User: How does this 94-residue minibinder sit on its target, a bacterial ParE-like toxin domain protein from a type II toxin-antitoxin system?

Target: MVKMMNHNRLQLLPKAEKAIKKLTKKDAALKQRLIEALRQILTDPAEAGEAKTGDLAGIYGYDIYHRGINYEIAYLIDQDDSGHVVVVVVLVGTRENFYEELKRYMKTNQAPFSKP

Starting binder: DLRERLRRAFVAFARRAIAKAEKKPTDEERELIEILREFIREVEAVDDDGDTSFFSVFLELEIYMEAFPEYNSDLFWDFDDALDDFDDDYEDEQ

Co-folded model of the target and the binder:
């Protein structure tokens, strides 16, 4: 059990990586909350976030409330060639345009998530 | 260059953590050693055209190291700040 516990992997898509860098650059406390959230997601991806429905079926959302702002981590649960779970973070952001940007991504990038 | 200095600092940190854990490893520390060895391989494979960035590798390791606070270091935060400034110069010139 212990040998297998921490092989869930994290992949950040380019937009998610840029968003995380930007959001955490000025705010160490937000970075820490983001790390704690990602750790919870990696521990049990299907339970940590809420499964979305409709056009966003297959996406999970995890909310972080920080200093009056609701940040959301949108992620997919995938597997690598060995069958290990990979959490693919698609987008991180706040409210307005978040769902529209996520829908646009889903329509454009329906192939397996891998970064160039 | 700066990218190589960061790579070497990260590898040095991971090797020190491995050396400490190898003295009298618990079952959890044996898993940590395997994870750290894998992250060293990933860090050594990072390049400008690769599939993985330093930021992604450091963030993932920082998440795993929260389970091992006696091995965690503020250096991860310092590396993230330095690497983020470096990536800004590389990607966004505005």
């Amino acid at each position: 059990m212990v040998k297998m516990m921490n092989h869930n992997r994290l992949q950040l898509l380019p937009k998610a990586e840029k968003a995380i860098k930007k959001l955490t650059k000025k705010d160490a406390a937000l970075k820490q909350r983001l790390i704690e959230a990602l750790r919870q997601i990696l521990t049990d991806p299907a339970e940590a976030g809420e499964a979305k429905t409709g056009d966003l079926a297959g996406i999970y959302g995890y909310d972080i409330y920080h200093r009056g702002i609701n940040y959301e981590i949108a992620y997919l649960i995938d597997q690598d060639d060995s069958g290990h779970v990979v959490v693919v973070v698609v987008l991180v952001g706040t409210r307005e345009n978040f769902y529209e940007e996520l829908k646009r991504y889903m329509k454009t990038n329906q192939a397996p998530f891998s970064k160039p | 260059d700066l990218r190589e200095r960061l790579r070497r600092a990260f590898v040095a940190f991971a090797r020190r953590a491995i050396a400490k854990a190898e003295k009298k490893p618990t079952d959890e520390e044996r898993e940590l050693i395997e994870i750290l060895r894998e992250f060293i391989r990933e860090v050594e494979a990072v390049d400008d055209d690769g599939d993985t960035s330093f930021f992604s590798v450091f963030l993932e390791l920082e998440i795993y190291m929260e389970a091992f606070p006696e091995y965690n270091s503020d250096l991860f935060w310092d590396f993230d700040d330095a690497l983020d400034d470096f990536d800004d110069d590389y990607e966004d010139e505005q």

Model: Every structure and outcome here comes from prediction, with no laboratory measurement. The binder's third helix lays Phe55, Leu59 and Ile63 across a hydrophobic face that includes target Leu10, Leu12, Ile20, Ile35, Leu38 and Leu42. Around it, acidic binder residues pair with target Arg9, Lys21, Lys25 and Lys31. Each round edits the parent, meaning the best binder so far.

User: The first round makes E34S, D51K, E60N and E62Q. Binder Glu60 and Glu62 pair with target Arg9 and Lys31, while the other two lack steady contacts. How does binding change?

Model: Predicted binding improves, so all four edits carry forward. Both salt bridges go, but binder Asn60 keeps the hydrogen bond to target Leu10's backbone. Those bridges seem dispensable, though no single edit can take the credit.

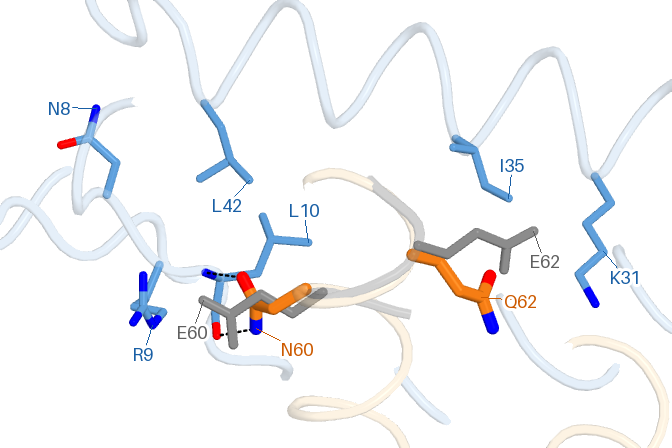
E60N and E62Q near target Arg9, Leu10, Lys31 and Ile35, with old side chains gray, new ones orange and target residues blue. In every panel, a dashed line is a polar contact in that particular model; the discussion ignores those that don't recur across predictions.

User: How do S56M, L59M and E66K compare with the parent? Binder Ser56 grazes the target's Leu10–Leu12 strand, Leu59 touches target Leu10, and Glu66 pairs with target Arg39.

Model: They probably underperform it. Binder Met56 lies against the strand, Met59 meets target Ile35, and Lys66 sits against target Arg39. Trading a salt bridge for like charges may contribute.

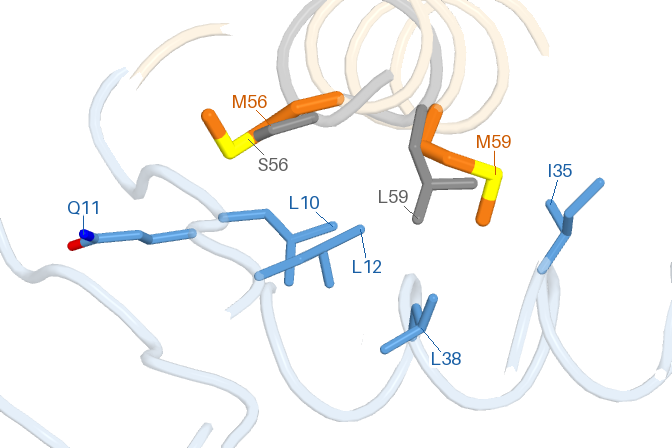
L59M and S56M near target Leu10, Gln11 and Ile35.

User: Do E42D, K51Q, S53K and Q62I help or hurt? Binder Glu42 pairs with target Arg9 and Ser53 hydrogen-bonds to target Glu17; the others touch little.

Model: They hurt predicted binding. Binder Asp42 keeps the salt bridge, but Lys53 has no steady partner. The pose shifts, and binder Thr52 takes over the bond to target Glu17, apparently without making up the loss.

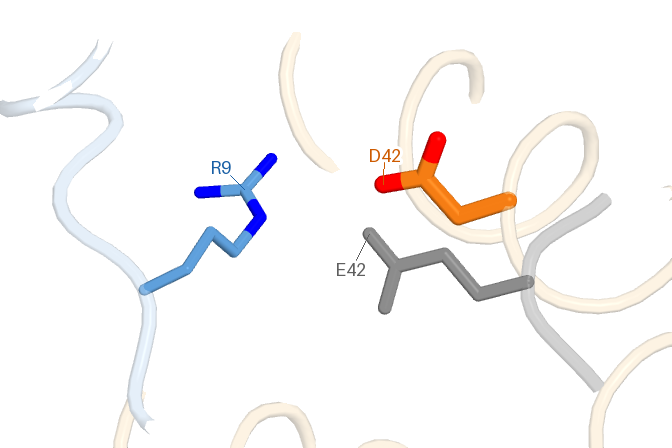
E42D beside target Arg9.

User: What's the verdict on I35R? Binder Ile35, in helix 2, only brushes target His7 and Arg9.

Model: Favorable: stronger predicted binding, and the edit stays. Binder Arg35 lies near the like-charged target Arg9, while the pose shifts and binder Glu66 settles against target Arg39. These contacts don't readily explain the gain.

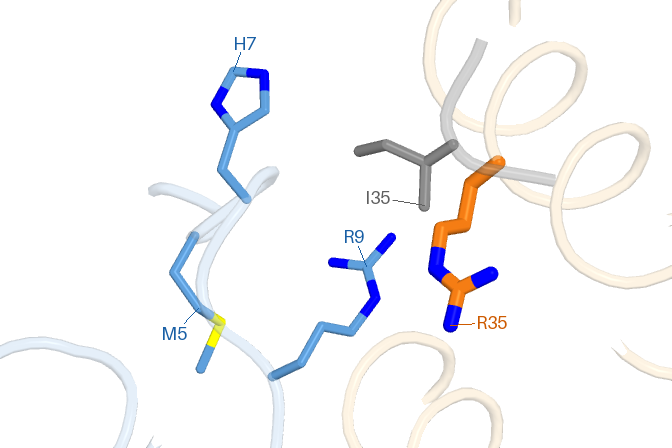
I35R near target Met5, His7 and Arg9.

User: Do S56W, N60W and E93W make a gain-of-binding variant? Binder Ser56 grazes the target strand, Asn60 bonds to its backbone, and Glu93 has no steady contact.

Model: No, predicted binding falls sharply, and no reliable pose emerges. Two tryptophans may be too bulky beside the strand.

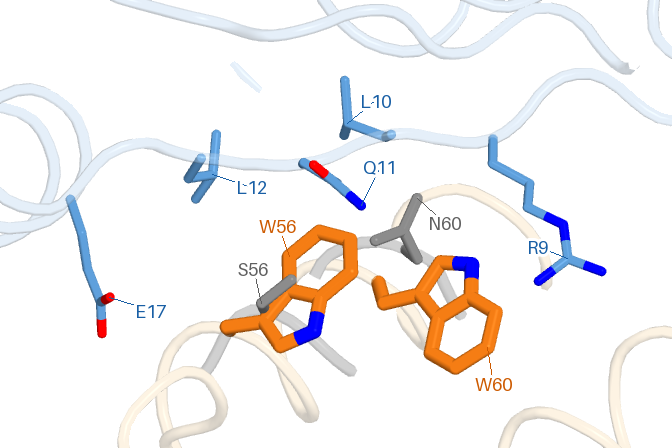
S56W and N60W with target Arg9, Leu10, Gln11 and Leu12.

User: What do D48E, S56A, Q62E and D80E do to binding? Binder Asp48 lacks a partner, Ser56 skims the strand, Gln62 touches target Ile35, and Asp80 pairs with target Lys31.

Model: They are expected to erode it. Binder Ala56 touches target Leu12, and binder Glu62 and Glu80 both pair with target Lys31. However, the pose shifts and binder Glu38 loses its bridge to target Arg9, so losses elsewhere may outweigh the added pairing.

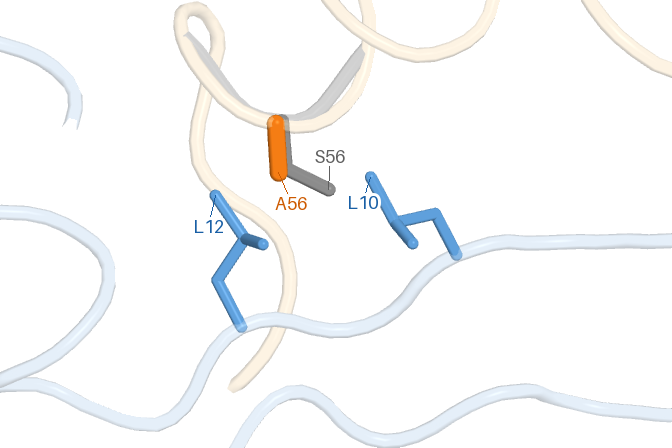
S56A near target Leu10 and Leu12.

User: How does I63A alone measure up? Binder Ile63 rests against target Leu10, Leu38, Arg39 and Leu42.

Model: It probably falls short of the parent. Of those partners, alanine retains only target Leu42, and the pose shifts. In this parent, the larger side chain seems to help seat helix 3.

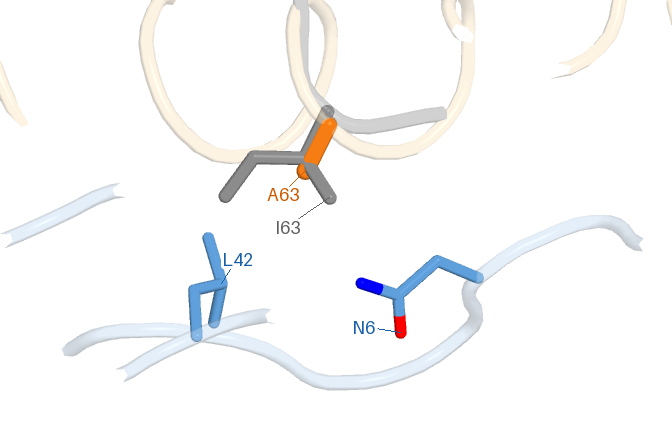
I63A near target Asn6 and Leu42, with the old binder laid onto the new pose.

User: Do T52Y, Y64E and E66L help or hurt? Binder Thr52 has no steady contact, Tyr64 grazes target Asn6, and Glu66 touches target Ile35 and Arg39.

Model: They help predicted binding and join the parent. In a shifted pose, binder Leu66 covers target Ile35, Glu36 and Arg39, binder Glu64 meets target Met5, and Tyr52 has no steady partner. Leucine plausibly suits the nonpolar parts of that target helix, though its effect isn't isolated.

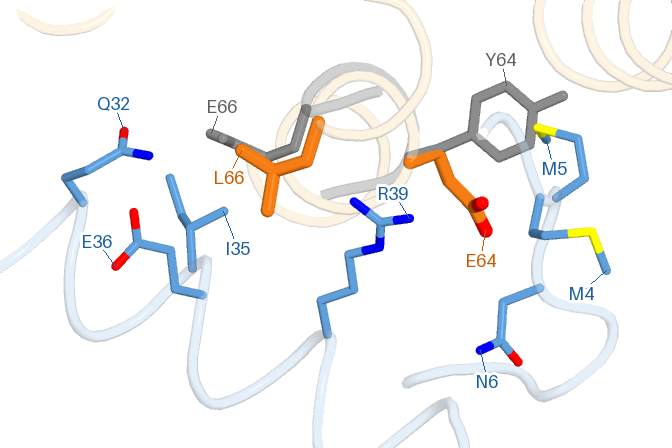
E66L and Y64E near target Met5, Ile35, Glu36 and Arg39.

User: What's the verdict on E28R, A67P and D80Q? Binder Glu28 and Ala67 touch target Lys3, and binder Asp80 pairs with target Lys31.

Model: Unfavorable: much weaker modelled binding. Binder Arg28 loses contact, Pro67 meets target Arg39, and Gln80 offers target Lys31 only a hydrogen bond. Proline may distort the end of helix 3, compounding the lost charge pairing.

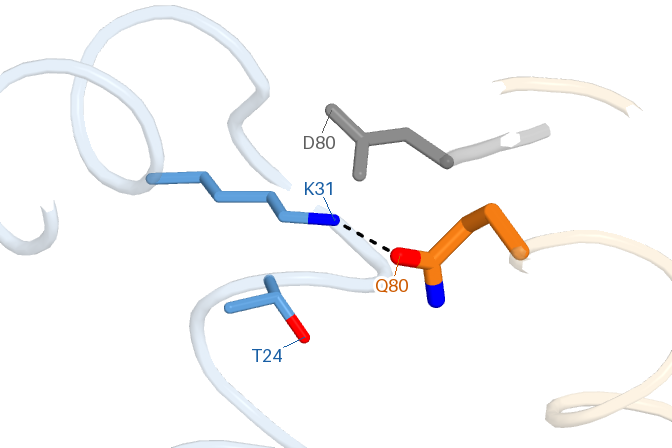
D80Q near target Thr24 and Lys31.

User: Do F55L, I63V and D80N count as a gain? Binder Phe55 touches target Glu17, Ile20, Lys21 and Lys31. Binder Ile63 touches target Ile35, Leu38, Arg39 and Leu42, and Asp80 has its salt bridge.

Model: No, the predicted loss is large. Binder Leu55 reaches just target Leu12 and Glu17, Val63 loses target Ile35, and Asn80 hardly meets target Lys31. Thinner packing and the missing charge could both matter.

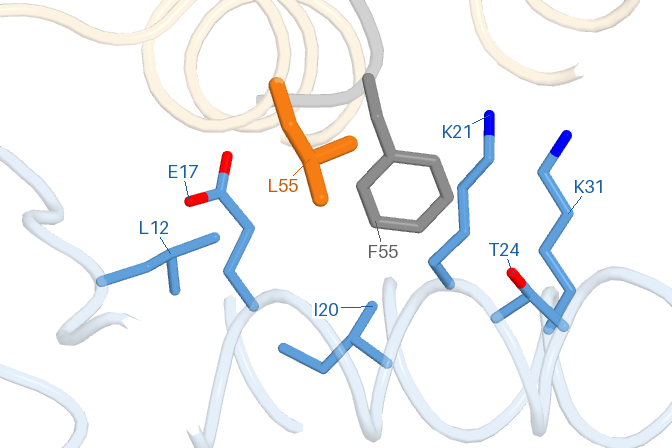
F55L near target Leu12, Glu17, Ile20 and Lys21.

User: How do L32F, E38K, L59P and D88N change binding? Binder Leu32 grazes target Met5, Glu38 lacks a steady partner, Leu59 touches target Ile35, and Asp88 pairs with target Lys25.

Model: They severely erode predicted binding, leaving no dependable pose. A likely suspect is proline within helix 3, since it cannot donate the backbone hydrogen bond a helix needs.

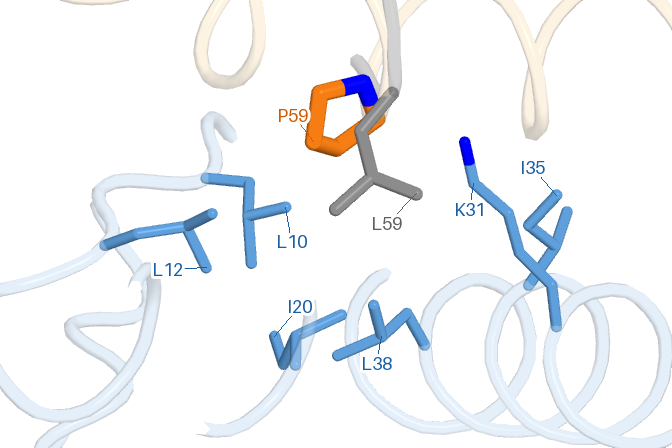
L59P near target Leu10, Ile35 and Leu38, with the variant laid onto the earlier design's pose.

User: How do E28V, E31R and F55W fare against the parent? Binder Glu28 touches target Lys3, Glu31 touches target Met5, and Phe55 occupies the patch around target Ile20.

Model: They probably underperform it. Binder Trp55 keeps the same partners, while Val28 loses contact and Arg31 only skims the target's N-terminal loop. The cost may lie there, so tryptophan can't be singled out.

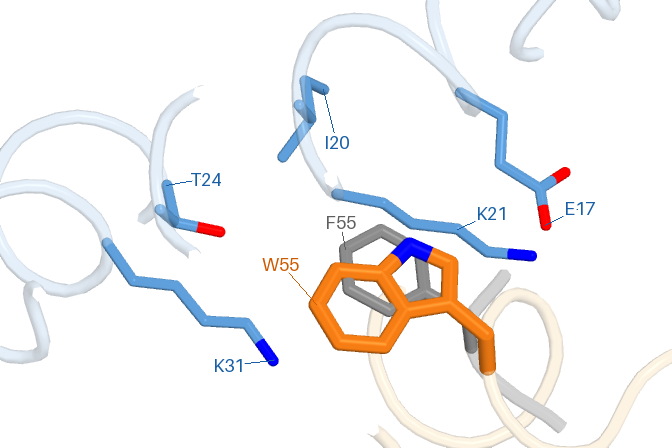
F55W near target Glu17, Ile20, Lys21 and Lys31.

User: Do R35E, L59N, I63V and F68L help or hurt? Binder Arg35 and Phe68 touch target Met5, while binder Leu59 and Ile63 share target Ile35.

Model: They hurt badly in the prediction, and the pose becomes uncertain. Polar asparagine on the hydrophobic face is one plausible cause.

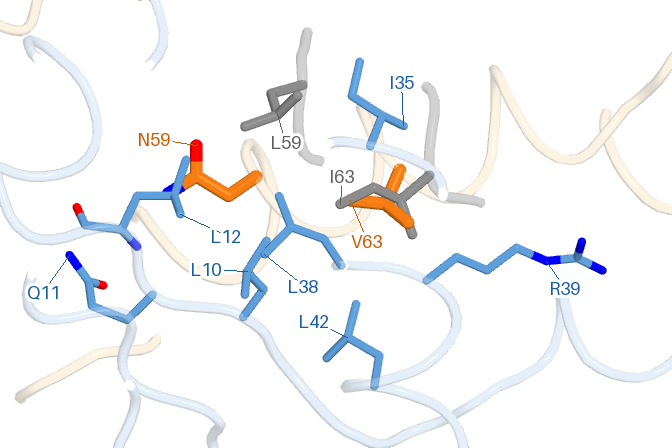
I63V and L59N with target Leu10, Ile35, Leu38 and Leu42.

User: What's the verdict on V11I, E31A, S53T and I63A? Binder Val11 has no steady contact, Glu31 touches target Met5, Ser53 bonds to target Glu17, and Ile63 spans target Ile35 to Leu42.

Model: Unfavorable: weaker computed binding. Binder Ile11 stays out of contact, and Ala31 and Thr53 keep their partners, but Ala63 holds only target Arg39. Lost hydrophobic packing may again be responsible.

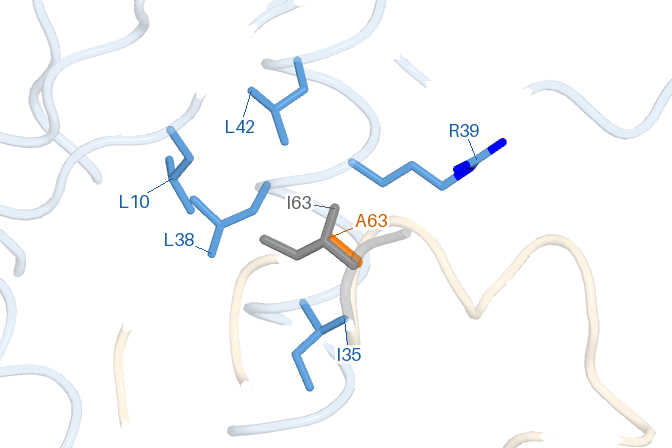
I63A near target Ile35, Leu38, Arg39 and Leu42.

User: Do R35V, E38A and I63A amount to a gain? Binder Arg35 touches target Met5, Glu38 has no steady partner, and Ile63 spans the same target helix.

Model: Yes, they gain predicted binding and carry forward. Binder Val35 and Ala38 brush target His7, and Ala63 touches target Leu38 and Arg39. The pose shifts, bringing binder Glu42 and Tyr52 onto target Arg9. That may offset the smaller side chain, so this doesn't show that I63A helps alone.

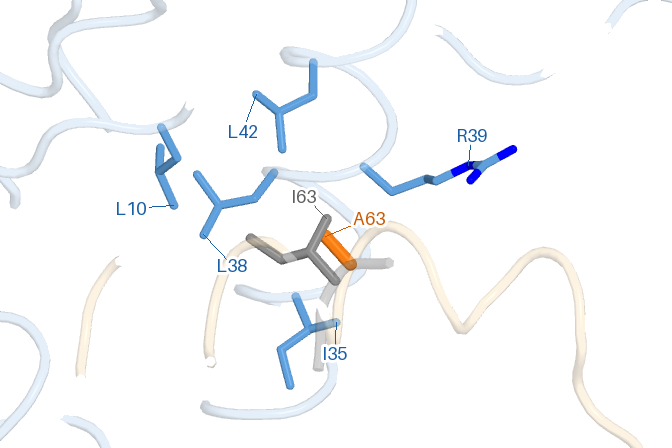
I63A near target Leu10, Leu38 and Arg39.

User: What does S56L do to binding? Binder Ser56 now rests against target Leu12.

Model: It greatly erodes predicted binding. Leucine touches target Leu10, Gln11 and Leu12, but binder Tyr52 loses target Arg9 and Leu10, and binder Glu42 loses its packing against target Arg9. The added bulk probably disturbs its neighbors' fit along the strand.

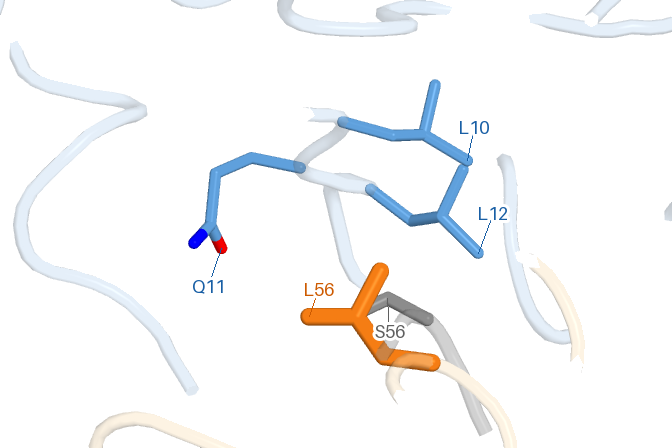
S56L near target Leu10, Gln11 and Leu12.

User: Which design comes out best, and what does this target want?

Model: The parent formed by R35V, E38A and I63A is best, with a confident modelled interface and far better predicted binding than the start.

Final binder: DLRERLRRAFVAFARRAIAKAEKKPTDEERELISVLRAFIREVEAVDDDGKYSFFSVFLNLQAEMLAFPEYNSDLFWDFDDALDDFDDDYEDEQ

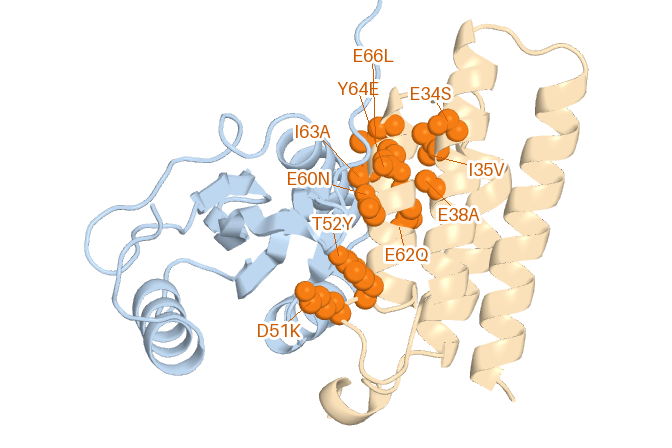
The final complex, with the target pale blue, the binder pale orange and side chains that differ from the start as orange spheres.

The predictions favor an unbroken third helix with a nonpolar face: aromatic Phe55 against target Leu12 and Ile20, Leu59 among target Leu10, Ile35 and Leu38, and Leu66 along target Ile35 and Arg39. Binder position 63 depends on context, with alanine succeeding only alongside the helix 2 edits.

At the rim, they favor binder acids at 42, 80 and 87, facing target Arg9, Lys31 and Lys21 respectively. Binder Ser53 bonds to target Glu17, while binder Tyr52, Ser56 and Asn60 line the target strand.

They disfavor replacing binder Ser56, especially with something bulky. Proline in helix 3, a polar residue at 59 and a neutral one at 80 also look worth avoiding, though that evidence comes only from combined edits.